This site poses a problem of small side chains and exposed polar edges. The target is the coat protein of Mahqeavirus, a member of the protein class that builds viral shells. The part considered here combines strands with neighboring loops, and much of it is alanine, serine and threonine, with a few charged residues around them. Such a surface offers few deep pockets for a bulky group to fill, but many places where a polar group can find a partner. A binder must therefore match small hydrophobic patches closely while satisfying the hydrogen-bonding groups between them.

Target sequence: MSQAAAITINDGQAAPVATTFNPESVTPGLSSFADRSSGIALAFRRLRISTSFAKGGKSVVNRAKLGIEIPVTQVVSGVTSVAYTLRANVDIILPDGSTDAQRKDLYAFLKNALAHALVQGAMRDLDPLY

The binder is a small helical protein of 80 residues, and this is the first parent sequence.

Starting binder sequence: SRSPKEILEILKKNQSKFMSEDGQRRRNSAYDQAAGSPDIARQMIALMEENVAEADDPELREYFRQTVELLKQLLAELES

In silico complex, binder last:
């Protein structure tokens, strides 16, 4: 079990910007992190990380989830509100019998697939494969 | 030698034509947090080193290289 600490990651701009997400709420099995740099609560960017373990007789899979929320604000007549929110969710399903090597392979393929040009084209740039 | 406050001031004054106003705000917030945390400073150094390796534009690459050097100085001051 690891203590929650700040997560600093790059964004996707031409000059990538390091963005720090600080622990906001940490409970067993669910940690929430916020980028509060905007100073506007409704605009805070968030990461959520959860882990749930298989239970004997009732559940045969472990699950890990990553959620990302990016609110986009607008100002209309001096009033700031959320225009829309970009969201990404990752759901990792790990059967209780899975090995360490198998879990490492799954994680690496997930990470590396997102970095692949064909996947980026389809998922980030909305340029579907054919 | 420069104090953490002086280093932070230089980091915030450095500009890149590729960085939006929102990006500068986020960057400066991360610098402020790095000035209070060696862990955050280390994370930023690693990210900026990746940015140096991946930058195609020579001016952008030099901007990141200068940022790495200043962040390493900041980390050294925090740990002294």
């Amino acid at each position: 079990m690891s203590q929650a600490a700040a997560i600093t990651i790059n964004d996707g701009q031409a000059a990538p910007v390091a963005t720090t997400f600080n622990p906001e709420s940490v409970t067993p099995g669910l940690s929430s992190f916020a980028d509060r740099s905007s100073g506007i609560a409704l605009a805070f960017r968030r990461l959520r990380i959860s882990t749930s373990f298989a239970k004997g007789g009732k559940s045969v899979v472990n699950r890990a989830k990553l959620g990302i929320e990016i609110p986009v604000t607008q100002v209309v007549s001096g009033v700031t509100s959320v225009a829309y929110t970009l969201r990404a969710n990752v759901d990792i399903i790990l059967p209780d019998g899975s090995t360490d090597a198998q879990r490492k392979d799954l994680y690496a393929f997930l990470k590396n697939a997102l970095a692949h040009a064909l996947v980026q084209g389809a998922m980030r740039d909305l340029d579907p494969l054919y | 030698s420069r104090s953490p406050k002086e280093i932070l001031e230089i980091l915030k004054k450095n500009q890149s034509k590729f960085m939006s106003e929102d990006g500068q705000r986020r960057r400066n917030s991360a610098y402020d947090q790095a000035a209070g945390s060696p862990d955050i400073a280390r994370q930023m150094i690693a990210l900026m080193e990746e940015n140096v390796a991946e930058a195609d534009d020579p001016e952008l690459r030099e901007y990141f290289r200068q940022t790495v050097e200043l962040l390493k100085q900041l980390l050294a001051e925090l740990e002294s």

Every structure and every outcome below comes from computation; no experiment has tested any of them.

In the starting model, binder helix 2 supplies most of the polar contacts. Its D22 forms a salt bridge with target R45, its R26 forms one with target D11 and hydrogen-bonds to target T19, and its Q33 reaches target N22. Binder helix 3 lays I40, M44 and L47 against target A6, A18 and the T8–N10 strand, while Q43 and N51 add hydrogen bonds. On helix 4, L60 and F64 cover target A15 and P16. Each candidate changes one binder residue and is compared with the parent sequence of the moment.

The first candidate carries Q33I, on helix 2. It comes out far behind in the prediction, and the parent sequence stands. In the parent, Q33 packs against target T20 and hydrogen-bonds to target N22. Isoleucine can still offer bulk but cannot form that hydrogen bond, which probably contributes to the loss. The model no longer places the binder with confidence, so the new contacts cannot be read.

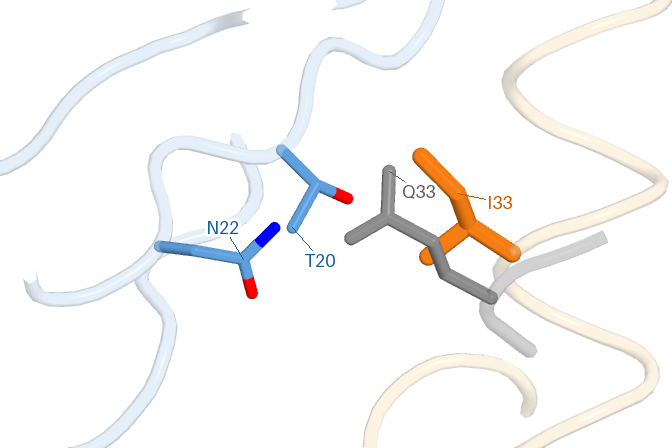
Q33I in close-up, with the old side chain in gray, the new one in orange and target residues T20 and N22 in blue. In every panel, a dashed line is a polar contact in that particular model; some don't hold up in repeat predictions, and the text doesn't count them.

The next candidate has S29A, also on helix 2. The change is computed to be unfavorable, by a plain margin, and is not kept. Both serine and alanine pack against target S37, so the listed contact does not separate them. What alanine lacks is the hydroxyl group, and losing that polarity beside a serine is a plausible reason for the drop.

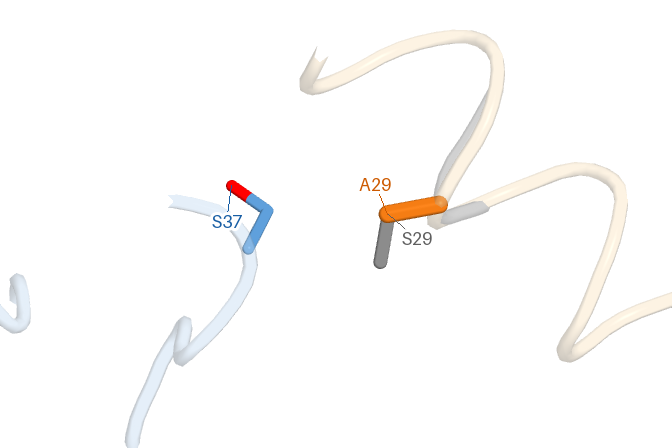
S29A in close-up, beside target residue S37.

On helix 3, I40Y replaces a medium-sized aliphatic side chain with a large aromatic one. Predicted affinity decreases sharply, and I40 stays. The isoleucine sits against target A6, one of the smallest surfaces a protein can present. Tyrosine is probably too large for this spot; the predicted placement of the binder becomes unreliable.

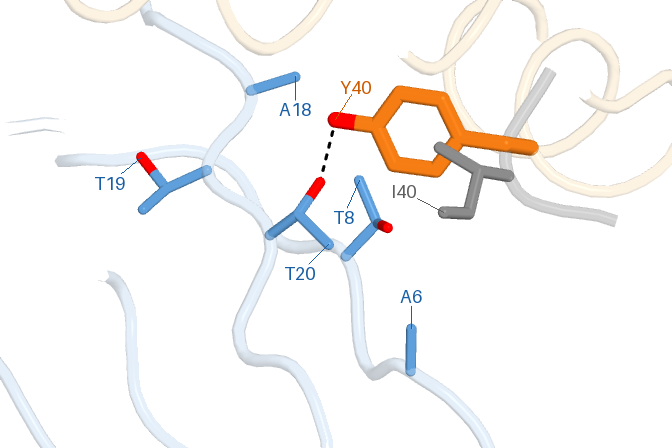
I40Y in close-up, with target residues A6, T8, A18, T19 and T20.

R25Y puts an aromatic ring at a helix 2 position occupied by arginine. The result is a large predicted loss, and the parent sequence is unchanged. R25 makes only a slight contact with target S37, so the size of the penalty is not explained by what the parent model shows there. The change does remove a positive charge and add a rigid ring, and the model finds no dependable arrangement for the result.

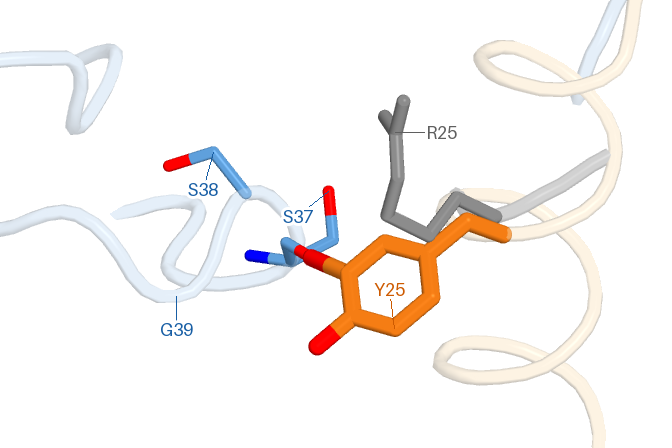
R25Y in close-up, with target residues S37, S38 and G39.

In helix 1, F18W exchanges one aromatic residue for a larger one. This candidate also comes out far behind, so F18 is retained. The phenylalanine only grazes target A15, and little contact is at stake. The extra bulk of tryptophan may be hard to accommodate, but with no trustworthy pose to inspect, that remains a guess.

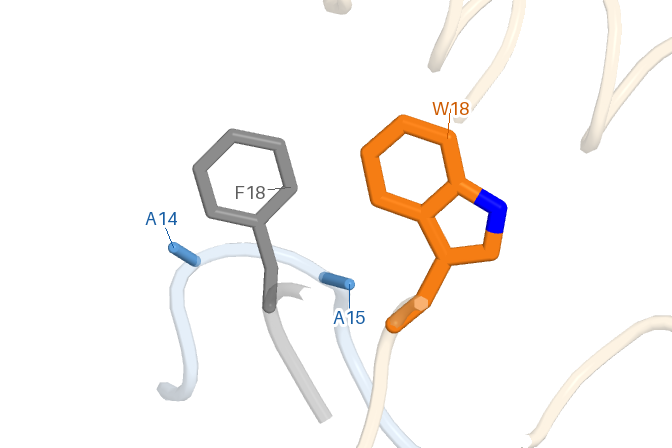
F18W in close-up, with target residues A14 and A15.

S29G returns to the helix 2 position facing target S37, this time removing the side chain altogether. It is computed to be strongly unfavorable, and S29 remains. Serine packs against S37, whereas glycine has nothing to pack with. Alanine, which keeps a small side chain here, costs less than glycine does, which suggests that some side-chain bulk matters at this position as well as polarity.

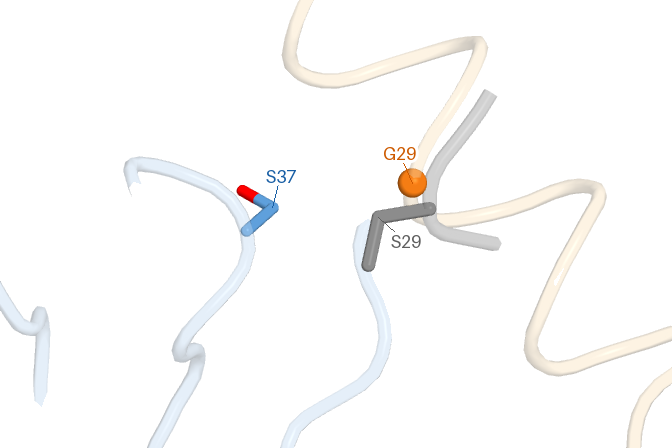
S29G in close-up, beside target residue S37.

D39E, at helix 3, keeps the negative charge and lengthens the side chain. The candidate comes out behind, and the change is dropped. D39 lies at the edge of target A5 and A6, touching them lightly, and glutamate holds no lasting contact with the target. Q43 gains a hydrogen bond to target T8 in the new model, yet this does not rescue the prediction. Since charge is conserved, the added length is the likelier source of trouble.

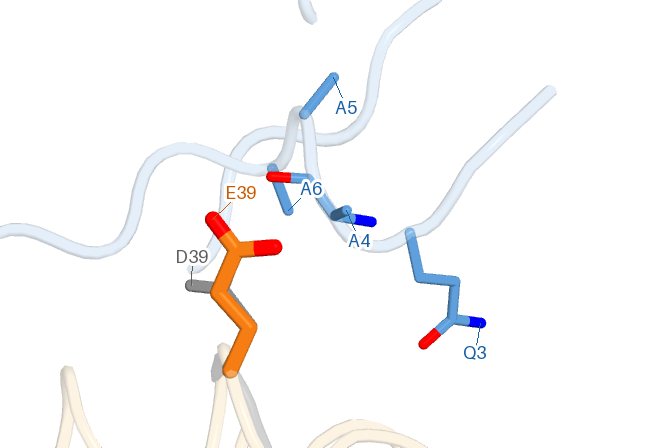
D39E in close-up, with target residues Q3, A4, A5 and A6.

With Q43F, an aromatic ring takes the place of a polar side chain on helix 3. Predicted affinity decreases, and glutamine stays in the parent sequence. Q43's side chain hydrogen-bonds to the backbone of target A6 and T8 and packs on T8; phenylalanine cannot make those hydrogen bonds and only brushes T8. The salt bridge between binder D22 and target R45 also disappears from the model, so the local loss may not be the whole story.

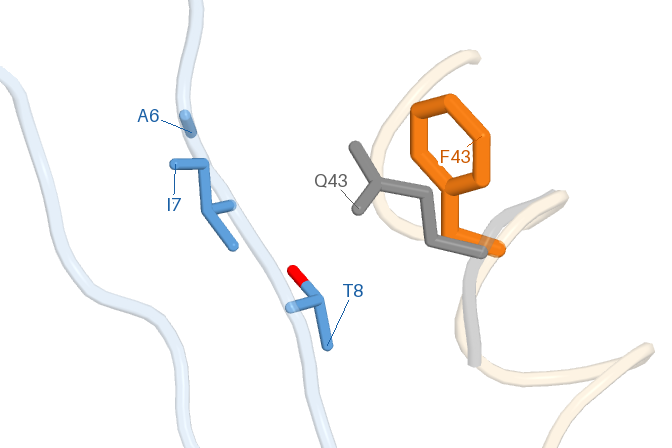
Q43F in close-up, with target residues A6, I7 and T8.

R26Q removes a positive charge from the middle of helix 2. It brings a large predicted loss, and R26 is kept. This arginine forms a salt bridge with target D11, hydrogen-bonds to target T19 and packs on target V17 and R45, though it also sits near the like charge of R45. Glutamine would ease that repulsion but cannot form the salt bridge, and the lost attraction probably weighs more. The binder's position is no longer predicted with confidence.

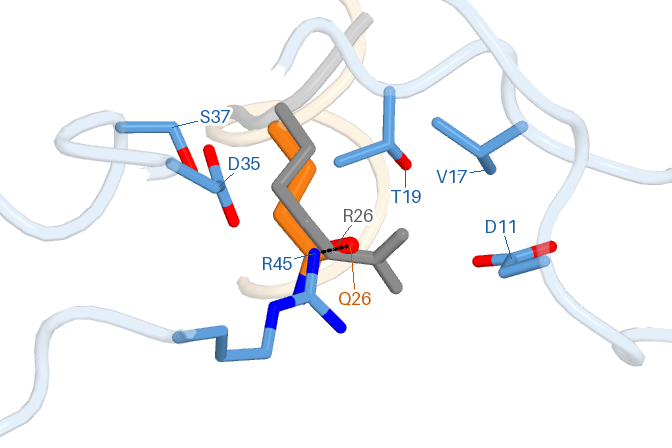
R26Q in close-up, with target residues D11, V17, T19, D35, S37 and R45.

A30S adds a hydroxyl group to a small residue on helix 2. It comes out ahead in the prediction, and S30 enters the parent sequence. The alanine made only glancing contact with target A18 and T20. The serine side chain hydrogen-bonds to the backbone of both residues and to the T20 side chain as well. A small polar group seems to suit this site because it adds hydrogen bonds with very little extra bulk.

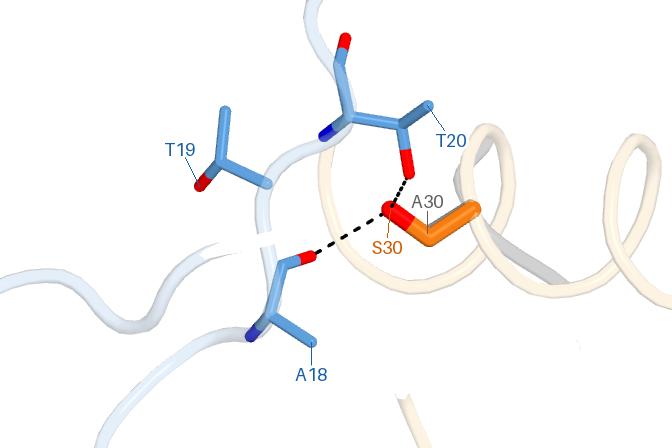
A30S in close-up, with target residues A18, T19 and T20.

S29D, built on the parent that now contains S30, places a negative charge opposite target S37. This is a predicted gain, and D29 is carried forward. The contact with S37 persists, while R26 no longer packs on target R45. Aspartate also lies near target D35, a like charge that should count against it. The contacts therefore do not show clearly where the benefit arises; a larger polar group beside S37 is one possibility.

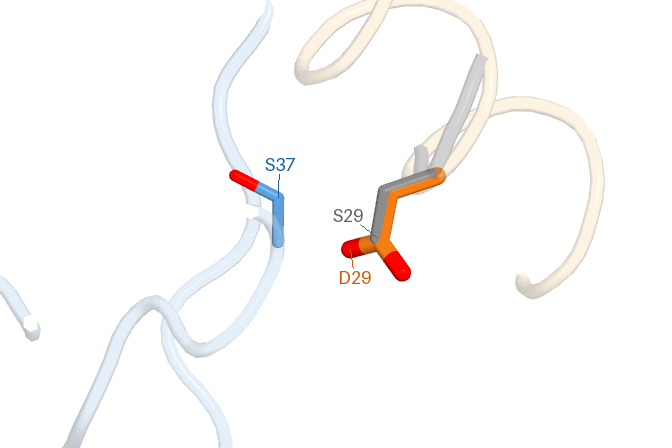
S29D in close-up, beside target residue S37.

L47I, on helix 3, moves a branch point without altering the size or the hydrophobic character of the side chain. The candidate falls behind the parent sequence, and L47 stays. Leucine packs along target T8, I9 and N10; isoleucine keeps T8 and I9, gives up N10 and turns to A18, where binder M44 loses its own packing. A difference in shape is the likely reason, since the two residues are otherwise so alike.

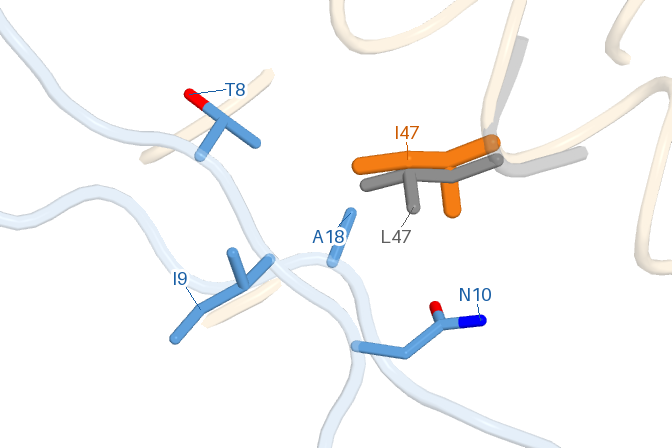
L47I in close-up, with target residues T8, I9, N10 and A18.

F64Y adds a hydroxyl group to the ring on helix 4. It is computed to be unfavorable, and phenylalanine is retained. F64 packs on target A15 and P16, but tyrosine only skims them. Elsewhere, M44 and L60 lose their packing on target A18 and A15, while R27 gains a hydrogen bond to the backbone of P16. The added polarity probably fits this nonpolar patch poorly.

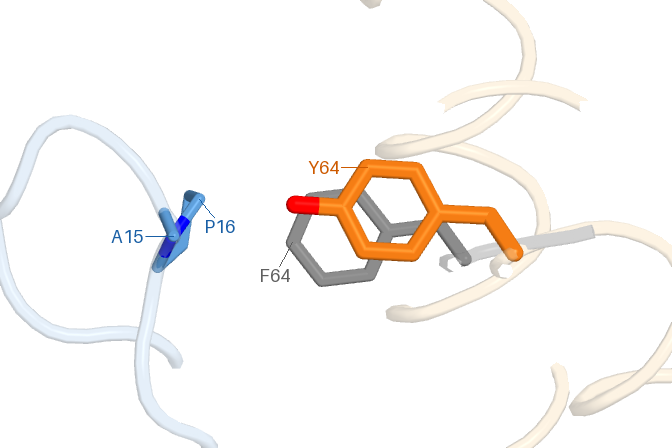
F64Y in close-up, with target residues A15 and P16.

D29T tests a neutral polar side chain where the parent sequence now has aspartate. Predicted affinity decreases, and D29 holds its place. Threonine still packs on target S37 and relieves the closeness to D35, yet neither feature preserves the advantage. Polarity alone is evidently not enough here, and the contacts do not explain the rest.

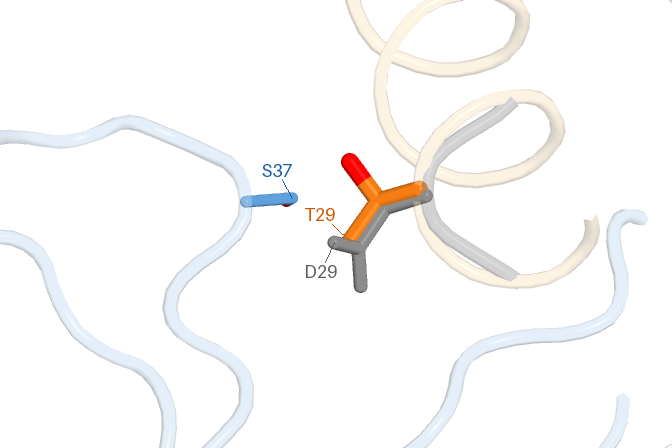
D29T in close-up, beside target residue S37.

D29N removes the charge while keeping nearly the same size and shape. The prediction puts it level with the parent sequence, which remains as it is. Asparagine packs on target S37 as aspartate does, and R26 now packs on target D35. The near tie suggests that the negative charge itself is not essential, and that the size and polarity shared by the two side chains may matter more.

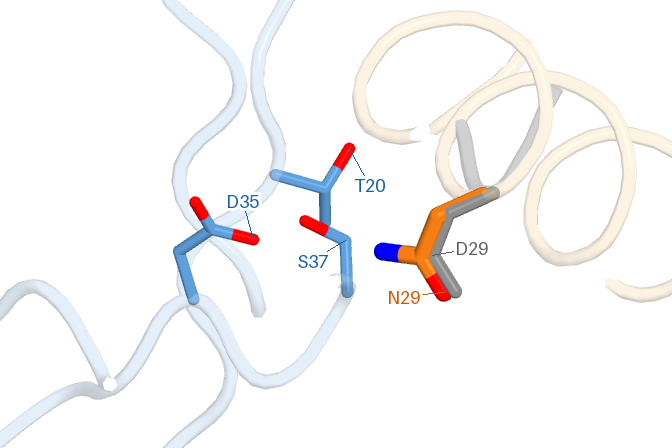
D29N in close-up, with target residues T20, D35 and S37.

R25V replaces the helix 2 arginine with a short, uncharged side chain. The loss is again large in the prediction, and R25 stays. In the parent, the arginine lies lightly against target S37 and S38; valine has no lasting target contact. The model also loses the D22 salt bridge with target R45 and the R26 hydrogen bond to target T19, although I40 gains packing on T20. Valine is too short and nonpolar to stand in for arginine, but the wider disturbance probably contributes too.

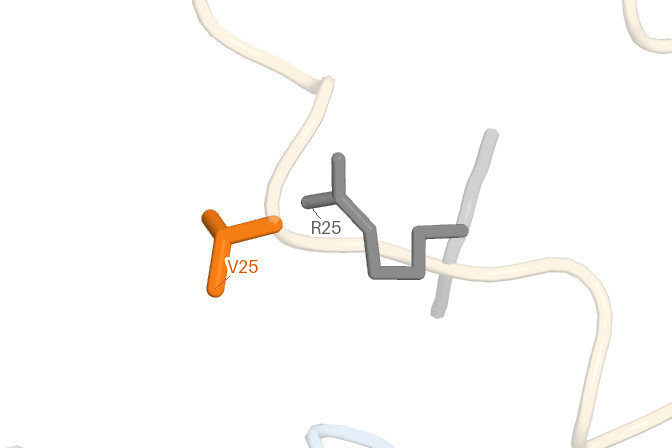
R25V in close-up, with the old binder laid onto the new pose and no target residue near enough to be drawn.

R27Q exchanges a charged helix 2 side chain for a neutral polar one. It comes out ahead in the prediction, and Q27 joins the parent sequence. R27 barely met target V17 and A18, whereas the glutamine side chain hydrogen-bonds to the backbone of A18. The gain appears even though M44, L60 and F64 lose packing on target A18 and A15. The new hydrogen bond is a reasonable explanation, though the model does not show how the losses are offset.

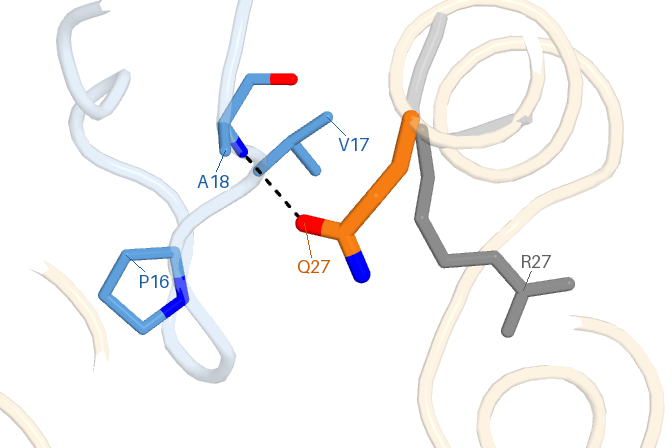
R27Q in close-up, with target residues P16, V17 and A18.

The overall best design is this last parent sequence, which combines A30S, S29D and R27Q. Its advantage over the starting binder is predicted to be large.

Final binder sequence: SRSPKEILEILKKNQSKFMSEDGQRRQNDSYDQAAGSPDIARQMIALMEENVAEADDPELREYFRQTVELLKQLLAELES

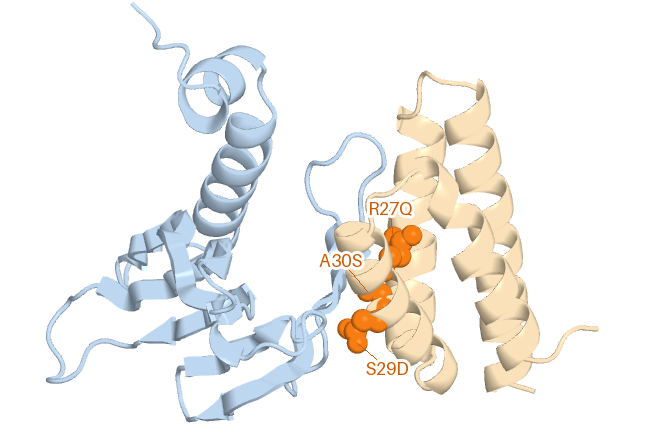
The whole final complex, with the target in pale blue, the binder in pale orange and the side chains that differ from the start as orange spheres.

Taken together, the predictions favor a binder that meets this target mainly through a polar helix 2, backed by a closely fitted helix 3. On helix 2, position 26 calls for arginine, whose charge answers target D11. Position 33 favors glutamine, which can reach N22, over isoleucine. Positions 27 and 30 do best with glutamine and serine, uncharged side chains that hydrogen-bond to the exposed backbone around A18 and T20. Position 29, facing S37, favors aspartate or asparagine about equally; serine and threonine trail aspartate, alanine trails serine, and glycine does worse still. Position 25 keeps its arginine, since both tyrosine and valine cost a great deal, for reasons its light contacts only partly reveal.

On helix 3, glutamine at 43 serves the backbone of A6 and T8, leucine at 47 suits the T8–N10 strand, and isoleucine at 40 fits against A6. D22 and N51 also make polar contacts in the final model, with R45 and N10, but neither has been varied, so their importance is untested even in prediction. At the edges, the models prefer phenylalanine at 18 and 64 and aspartate at 39 to the single alternative tried at each.

What to avoid follows from the same comparisons: large aromatic rings at 25, 40 and 43, nonpolar replacements for the polar side chains at 25, 33 and 43, and loss of the charge at 26. Even conservative swaps, such as leucine to isoleucine at 47 or aspartate to glutamate at 39, are predicted to cost something. On a surface this rich in small residues, the predictions reward modest polar groups placed within reach of a partner more than they reward added bulk.